# A nanobody against regulator of ribonuclease activity B

The surface our nanobody covered was the face of a sheet, with a helix along one edge and a short loop at the other. It was rich in acidic side chains, with tyrosines and leucines lying among them. It belonged to regulator of ribonuclease activity B, from Pseudomonadota. Every structure and every change in binding that follows came from a computational prediction, and none from an experiment.

The target sequence: MNDDKQAIREINAVSSGDEVHVILHYLYVPSNEVANQISKDLKQRGFQVEERLGADCENWLVLAKHNAVPTEELIASVRQSLEEMMDSVGGEYDGWEAEMPDRDGNPPRLQ

The starting nanobody: EVQLVESGGGVVQPGGSLRLSCVASRITFGTHAMAWYRQTPGNQRDWLATINSSGRTNYADSVKGRFTVSRDNAKNTVYLQMNSLRPEDTALYYCRDDRSEYWGQGTLVTVSS

Modelled complex:
């Protein structure tokens, strides 16, 4: 929670504060089967979803992406929803990131 | 893409300590899981420790009790504190998160008397 506020403040320091960003949410679940289930649910909620074996080679990453302005209200609401979903399946919500908007020749967004 | 840079390696005596650092090279905001690995020549990389967005940590049995992973979100940095080092801890150490498709160059730790 406190980390979200600080991250949002840092984003606002390098952008106008009302810009849409690609926001990526990191969800870790205990099996491929749970990852498939969660991915379907998230797609129905409007997320773009990637899934793969996580870096620890044990848990599965479900990476949920959407375009939004990363306000405190939005991030808190999405965090709560995703944490509740993870609690129901024994997974963990491990945070989020926002990519810079595709402006000013600055590169990157996910292709 | 995100590139993570490891530092803090060096040469130490058995029983010594080192603290490794892992810093993201591009601007990213928010929290996410990060993990430490090590590799000796001719072998696969071994997972050592993970720290998630809430600060929860997990460790491989080989380092539990001797290594501590921590993070400083204000500095976008994850640390690996290595205590009671042994010659078998000699390896190239890497950090990684799930954003990266590539490994960095790592930081070399050598434990020898």
């Amino acid at each position: 929670m406190n980390d979200d506020k600080q991250a949002i403040r840092e984003i606002n320091a390098v952008s106008s504060g009302d810009e849409v960003h690609v926001i990526l949410h990191y969800l870790y679940v205990p099996s491929n089967e749970v990852a498939n289930q969660i991915s379907k649910d998230l797609k129905q909620r409007g997320f773009q979803v990637e899934e793969r074996l996580g870096a620890d080679c044990e848990n599965w990453l479900v990476l949920a992406k959407h375009n939004a302005v990363p306000t405190e209200e939005l991030i808190a609401s999405v965090r709560q929803s995703l944490e509740e979903m993870m609690d129901s399946v024994g997974g963990e919500y491990d945070g989020w990131e926002a990519e810079m908007p595709d402006r000013d020749g600055n590169p990157p967004r996910l292709q | 893409e995100v590139q993570l840079v490891e530092s803090g390696g060096g040469v130490v005596q058995p029983g010594g300590s080192l603290r490794l650092s892992c810093v993201a090279s591009r601007i990213t905001f928010g929290t996410h899981a990060m993990a430490w690995y090590r590799q000796t020549p001719g072998n696969q990389r071994d997972w050592l420790a993970t720290i998630n967005s809430s600060g929860r940590t997990n460790y491989a049995d080989s380092v539990k009790g001797r290594f501590t992973v921590s993070r400083d979100n204000a500095k976008n940095t994850v640390y690996l504190q290595m205590n009671s080092l042994r010659p078998e801890d000699t390896a190239l150490y890497y950090c990684r998160d799930d954003r990266s498709e590539y490994w960095g160059q790592g930081t070399l730790v050598t434990v020898s008397s």

We number residues sequentially along each chain, without an antibody numbering scheme.

At the start, the binder's CDR1 ran from the target's helix onto the strand carrying Trp96 and Ala98. CDR2 faced the target's Glu92 and Asp94, while CDR3 lay across its Tyr26 and Tyr28 and reached the loop at Ala55. A script chose the mutations, and each design was built on, and compared with, the best so far, which we call the incumbent.

## G30I

With G30I, in CDR1, predicted affinity was essentially unchanged. The glycine had only grazed the target's Ala7 and Trp96, and isoleucine found no lasting partner. Elsewhere, the binder's Ile27 met the target's Met100, while its Ser53 lost a hydrogen bond to the backbone of the target's Asp94. The starting design remained the incumbent.

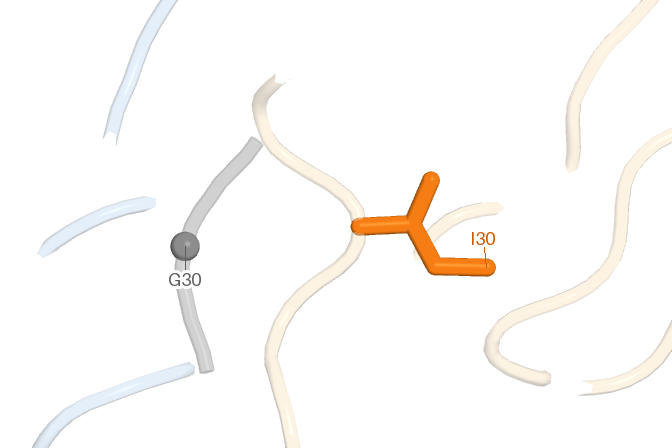
G30I, with the old binder laid onto the new pose: old side chains are gray, new ones orange and target residues blue, though none is near enough to appear here. Dashes in these pictures mark polar contacts in a single prediction; the text counts only contacts that most of the models share.

## D98V

D98V, in CDR3, was predicted to bind far worse. The aspartate had hydrogen-bonded to the target's Tyr28 and the backbone of Ala55, and nestled against Gly54 and Leu61. With valine, the complex could not be modelled reliably. Valine has no side-chain oxygen to accept those bonds, so we had probably removed a polar anchor. The aspartate stayed.

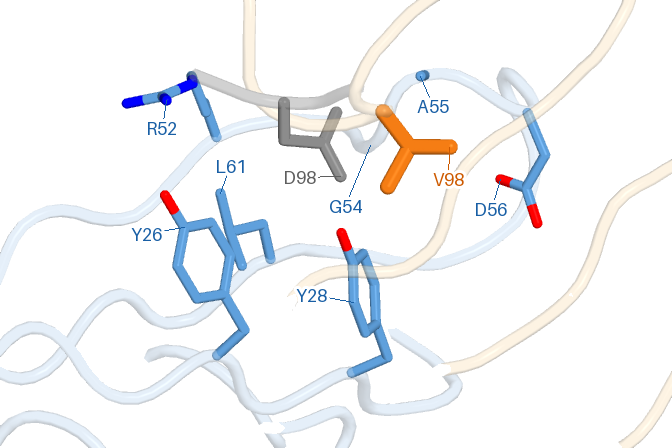
D98V, laid onto the earlier design's pose, with the target's Tyr28, Gly54, Ala55 and Leu61.

## F29Y + A33G

The CDR1 pair F29Y + A33G was predicted to improve binding. Tyrosine kept the phenylalanine's contacts with the target's Glu10, Ile11 and Val14, along with the backbone bond to Ala98, and also reached Met100. At position 33, alanine had merely brushed the target's Tyr28 and Asp94, whereas glycine hydrogen-bonded to Asp94 through its backbone, perhaps because losing the methyl group allowed a closer approach. Either mutation could have helped, and both entered the new incumbent.

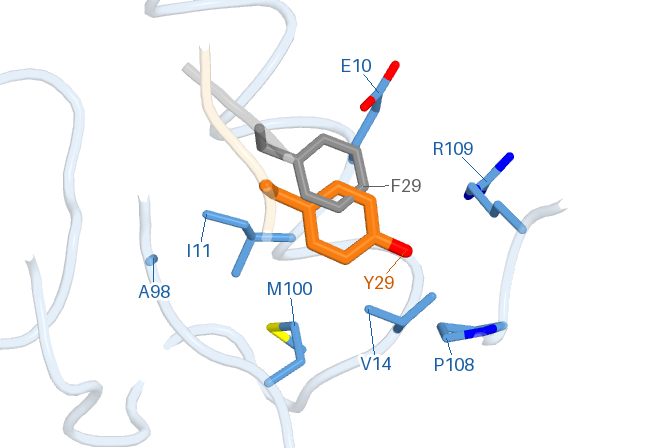
F29Y beside the target's Glu10, Ile11, Val14, Ala98 and Met100.

## S53N + D98Y

S53N + D98Y ranked far lower. In CDR2, the serine had been hydrogen-bonded to the target's Asp94, and in CDR3 the aspartate had linked the target's Tyr28 and Ala55. No trustworthy arrangement emerged for the variant. A bulky ring in place of the aspartate could have been enough, given the valine result, but the asparagine may have contributed. Neither was kept.

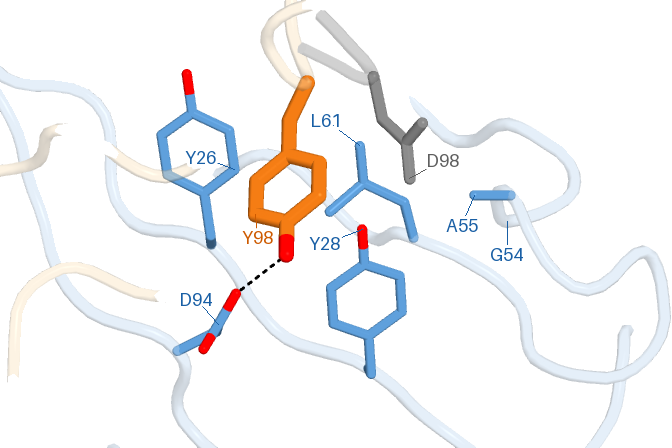
D98Y with the target's Tyr26, Tyr28, Gly54, Ala55 and Leu61.

## R56K

The modelled interaction got weaker with R56K. This CDR2 arginine had formed a salt bridge with the target's Glu92, and lysine made no persistent contact. The charge was the same, so arginine's longer reach and broad guanidinium group were probably what counted. The incumbent held.

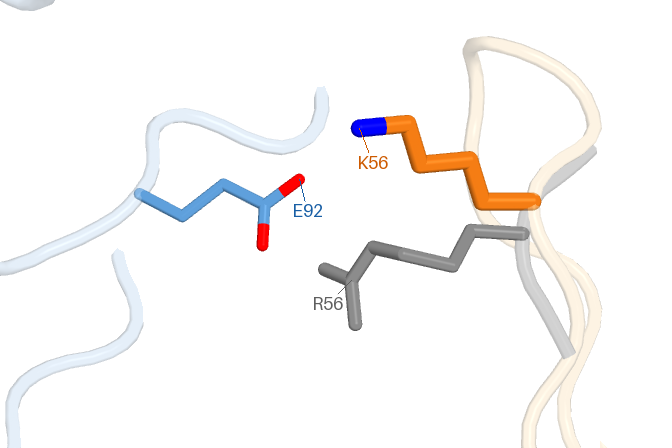
R56K and the target's Glu92.

## T31I + D97G

Predicted affinity rose with T31I + D97G. In CDR1, isoleucine preserved the threonine's backbone bond to the target's Trp96. In CDR3, the binder's Asp97 had sat near the target's Glu97, two negative charges together, and glycine removed that pairing without making contacts of its own. The binder's framework Asn73 also gained a hydrogen bond to the target's Asp3. Relief of repulsion was a plausible explanation, although the mutations were not separated. Both were carried forward.

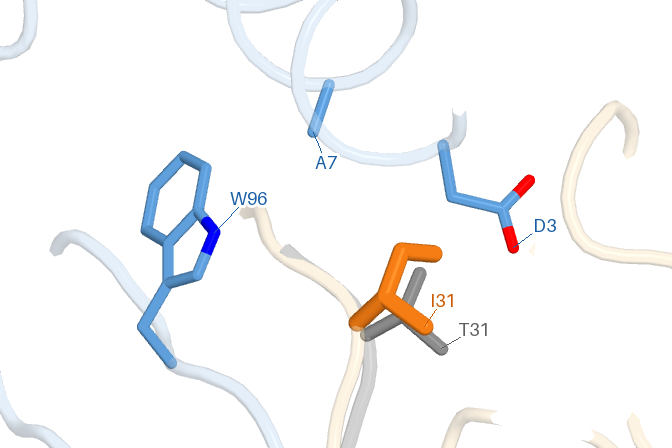
T31I near the target's Asp3, Ala7 and Trp96.

## S100R + Y102H

S100R + Y102H, both in CDR3, was predicted to impair binding. The serine had made only glancing contact with the target's Arg52, and the new arginine formed a salt bridge with the target's Glu97. Position 102 stayed clear of the target before and after. The contacts did not explain the decline, and we kept the incumbent.

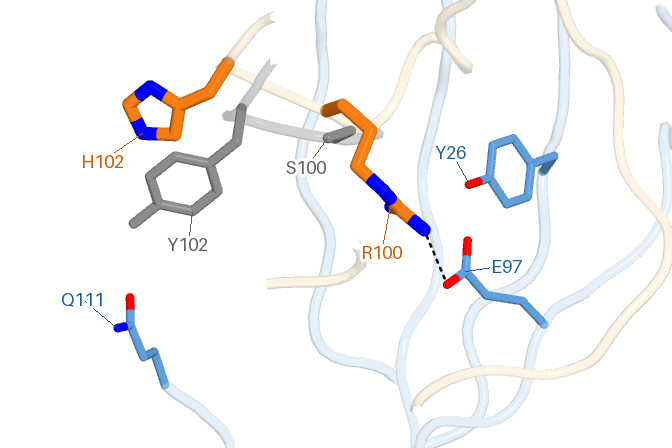
S100R + Y102H with the target's Tyr26, Glu97 and Gln111.

## N52R

N52R, in CDR2, was predicted to bind better. Asparagine had offered a hydrogen bond to the target's Glu92. Arginine made a salt bridge there and also lay against the target's Tyr28 and Asp94, while the neighboring binder Ser53 regained its bond to the Asp94 backbone. Because this mutation came alone, we can credit it: a long, positive side chain apparently suited this acidic patch with its adjoining aromatic ring. It joined the incumbent.

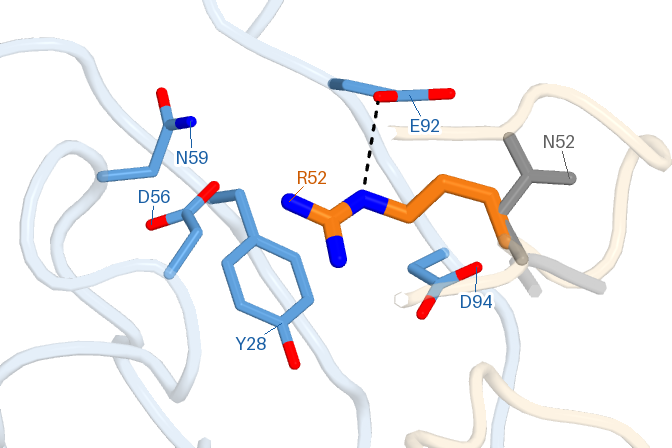
N52R among the target's Tyr28, Glu92 and Asp94.

## S53R + S100D

Predicted affinity fell sharply with S53R + S100D. The CDR2 serine had fitted closely against the target's Asp94, hydrogen-bonding to both side chain and backbone, and arginine retained only the bond from its own backbone. Aspartate at 100, like serine, hardly reached the target's Arg52. Farther off, the binder's Tyr29 lost its backbone bond to the target's Ala98. Arginine may have been too large for the site despite its complementary charge, though the added acid could also have hurt. Both were dropped.

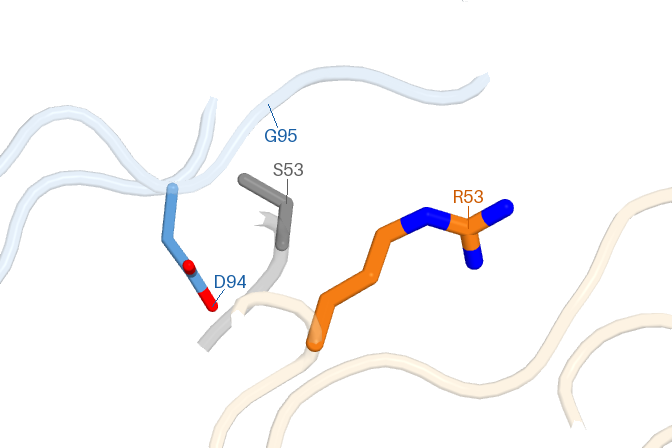
S53R beside the target's Asp94 and Gly95.

## Y29F + R52D

Y29F + R52D ranked far lower than the incumbent. The binder's Tyr29 had rested on the target's helix and Met100, and its Arg52 had paired with the target's Glu92. The variant could not be placed on the target with any certainty. Phenylalanine had made similar contacts in the starting design, so suspicion fell mainly on the aspartate, which would have faced the target's acidic Glu92 and Asp94. We retained neither.

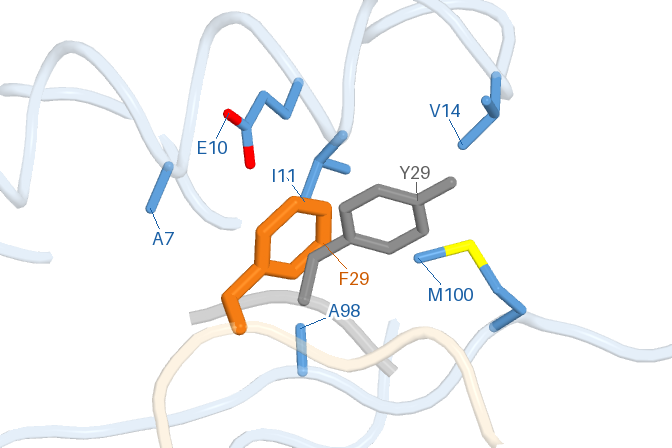
Y29F with the target's Glu10, Ile11, Val14, Ala98 and Met100.

## I31T + N58D

I31T + N58D was predicted to bind worse. Threonine kept the isoleucine's contact with the target's Asp3 and backbone bond to Trp96, and even added contacts with Trp96. In CDR2, asparagine had skimmed the target's Asp56, and aspartate now put a negative charge next to it. The binder's framework Asn76 also lost a hydrogen bond to the target's Glu10. Repulsion was a reasonable suspect, but the pair left isoleucine's own value unsettled. The incumbent stood.

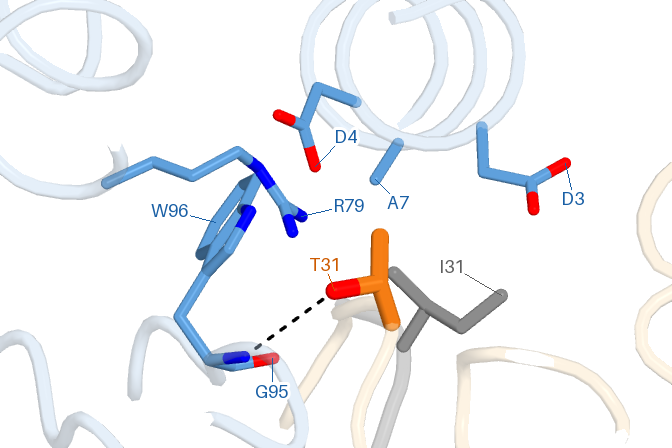
I31T with the target's Asp3, Ala7, Gly95 and Trp96.

## G33D

G33D made the modelled interaction much weaker. Aspartate kept the glycine's backbone bond to the target's Asp94 and added a hydrogen bond and close contact with Tyr28. However, it brought its carboxylate near that of Asp94, and the bond between the binder's Asn76 and the target's Glu10 disappeared. Repulsion, crowding or the loss of glycine's flexibility presumably outweighed the new contacts. Glycine remained.

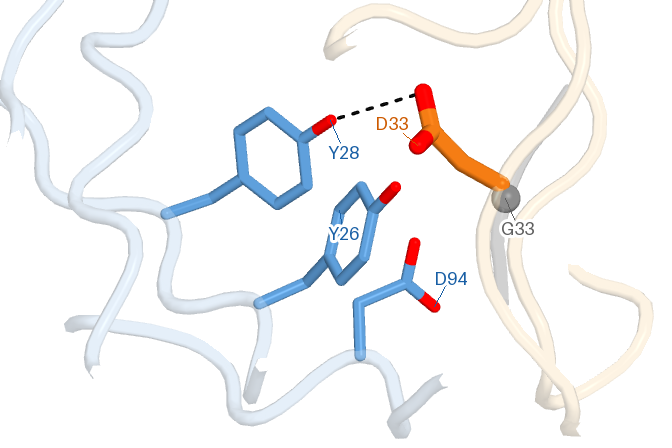
G33D near the target's Tyr26, Tyr28 and Asp94.

## S53F

For S53F, predicted affinity fell steeply. Phenylalanine still touched the target's Asp94 and bonded to it through the backbone, but the serine's other hydrogen bonds were gone. A new bond from the binder's Ser54 to the target's Glu92 did not make up the difference. Together with the asparagine and arginine variants, this suggested a site suited to a small hydroxyl side chain. We kept serine.

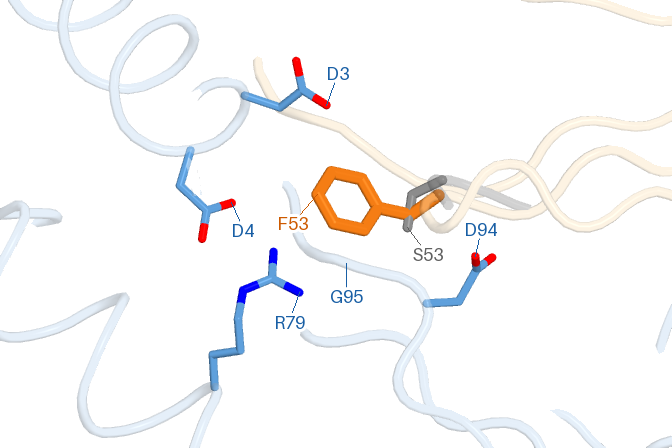
S53F with the target's Asp3, Asp4, Arg79, Asp94 and Gly95.

## R99G

R99G, in CDR3, ranked about level with the incumbent. The arginine had stretched over the target's Leu24, Tyr26 and Leu63 and formed salt bridges with Glu97 and Glu99. Glycine offered only a backbone hydrogen bond to Tyr26. The contacts did not explain why so much could go at no apparent cost, which warns us against judging a residue by how busy it looks. With no predicted gain, arginine stayed.

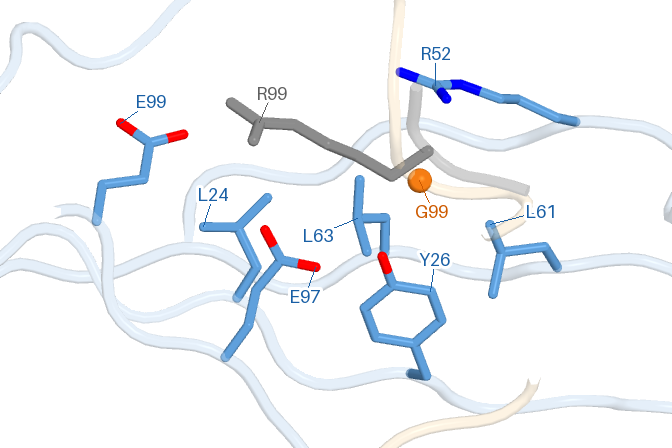
R99G with the target's Leu24, Tyr26, Leu63, Glu97 and Glu99.

## I27Y + G33H

The CDR1 pair I27Y + G33H was predicted to impair binding severely. Tyrosine turned the isoleucine's faint contact with the target's Met100 into a backbone hydrogen bond. Histidine kept the glycine's bond to the target's Asp94 and leaned on Tyr28. Meanwhile, the binder's Arg52 fitted less closely against the target's Glu92, and its Asn73 and Asn76 lost contacts with the helix. This was consistent with crowding at position 33, although the tyrosine could have shared the blame. Neither went forward.

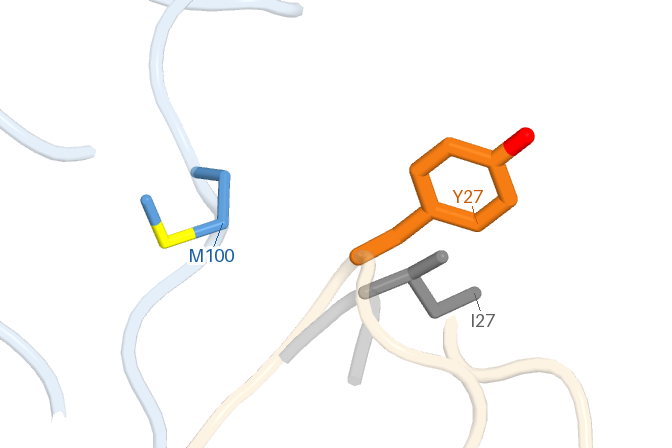
I27Y beside the target's Met100.

## R26I + Y29N

R26I + Y29N, also in CDR1, ranked far lower. The arginine had been at the fringe of the target's Glu10 and Met100, and isoleucine engaged neither. Asparagine abandoned the tyrosine's place against the target's Ile11 and Val14, hydrogen-bonding instead to Asp4 and the Trp96 backbone. The nanobody settled in a different position, and its Ile31 lost the backbone bond to Trp96. The missing ring was the likelier cause, and the incumbent was unchanged.

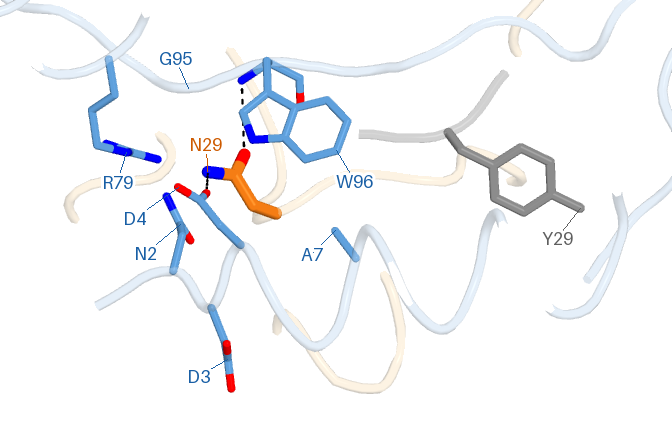
Y29N, with the old binder laid onto the new pose, near the target's Asp3, Asp4 and Trp96.

## Y29T + G33N

With Y29T + G33N, the modelled interaction again got much weaker. Threonine touched the target's Glu97 in place of the tyrosine's broad contact with the helix. Asparagine met the target's Tyr28 but lost the glycine's bond to Asp94. The binder moved, and its Ile31 no longer paired with the target's Trp96. Shrinking one residue and enlarging the other could each have unseated CDR1, so we could not divide the blame. Both were discarded.

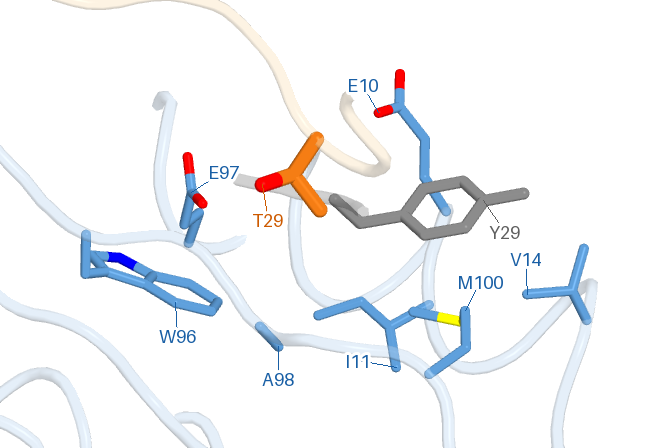
Y29T with the target's Glu10, Ile11, Val14, Glu97 and Met100.

## H32K + A35I

H32K + A35I, in CDR1, ranked higher. Lysine kept the histidine's contacts with the target's Tyr26 and Glu97, and the hydrogen bond to Glu97 became a salt bridge. Isoleucine rested against the target's Ala55, which alanine had scarcely reached. The binder's Arg99 gave up its own bridge to Glu97 and came near the target's positive Lys65. A firmer positive charge and better filling of space could both have contributed, and the pair became part of the incumbent.

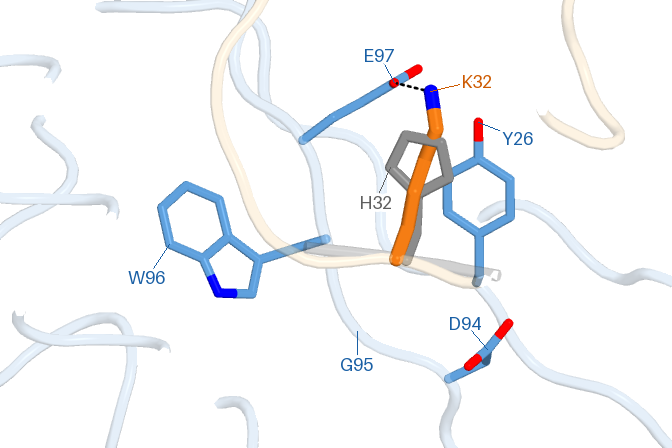
H32K with the target's Tyr26, Trp96 and Glu97.

## G30R + R56F

G30R + R56F was predicted to bind much worse. In CDR1, arginine replaced a marginally contacting glycine and formed a salt bridge with the target's Glu10. In CDR2, phenylalanine lost the bridge to the target's Glu92 and only brushed Asp56 and Asn59. The binder was repositioned, with its Tyr29 pulled off the helix. Losing the binder's Arg56 had been costly before, but the new arginine might also have displaced CDR1. We kept neither.

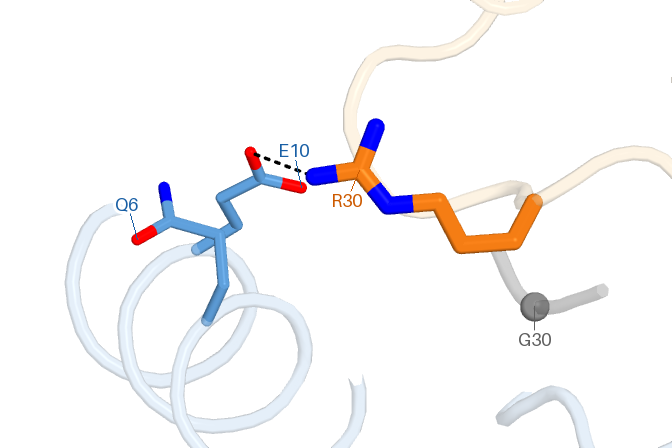
G30R, with the old binder laid onto the new pose, near the target's Gln6 and Glu10.

## The final design and what the target favored

The overall best was the design that introduced H32K + A35I. In full, it carried F29Y + T31I + H32K + A33G + A35I + N52R + D97G. It ranked far higher than the start, with a confidently predicted interface.

Its sequence: EVQLVESGGGVVQPGGSLRLSCVASRITYGIKGMIWYRQTPGNQRDWLATIRSSGRTNYADSVKGRFTVSRDNAKNTVYLQMNSLRPEDTALYYCRGDRSEYWGQGTLVTVSS

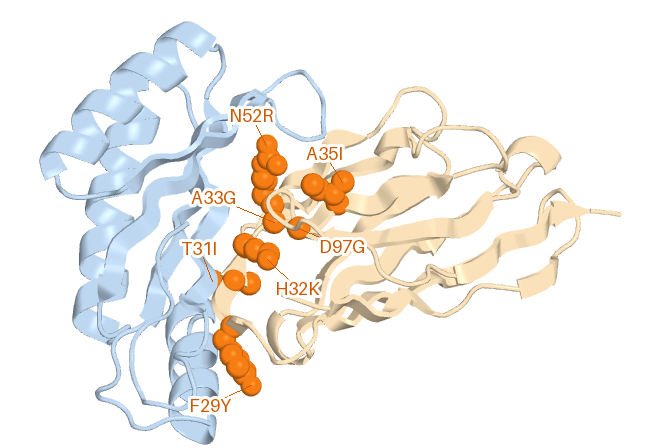
The whole final complex, with the target pale blue, the binder pale orange and side chains that differ from the start as orange spheres.

So what did this surface want? Single mutations gave the clearest evidence. The predictions favored arginines at binder positions 52 and 56, both facing the target's Glu92. They favored serine at 53 and glycine at 33, close against the target's Asp94, and aspartate at 98, hydrogen-bonded to the target's Tyr28 and Ala55 backbone.

Paired mutations pointed, less firmly, to an aromatic ring at binder position 29 against the target's helix and Met100, lysine at 32 for the target's Glu97, isoleucine at 35 against its Ala55, and glycine in place of the acid at 97. Isoleucine at 31 came along too, though its main link to the target's Trp96 was through the backbone. Position 30 tolerated isoleucine, and 99 tolerated glycine.

The predictions argued against bulk at binder positions 33 and 53, a small residue at 29, replacing the aspartate at 98, and new acids beside the target's Asp56, Glu92 or Asp94. Nor did they reward positive charge indiscriminately: it was favored where it reached an acidic partner while CDR1 stayed seated on the target's helix and strand.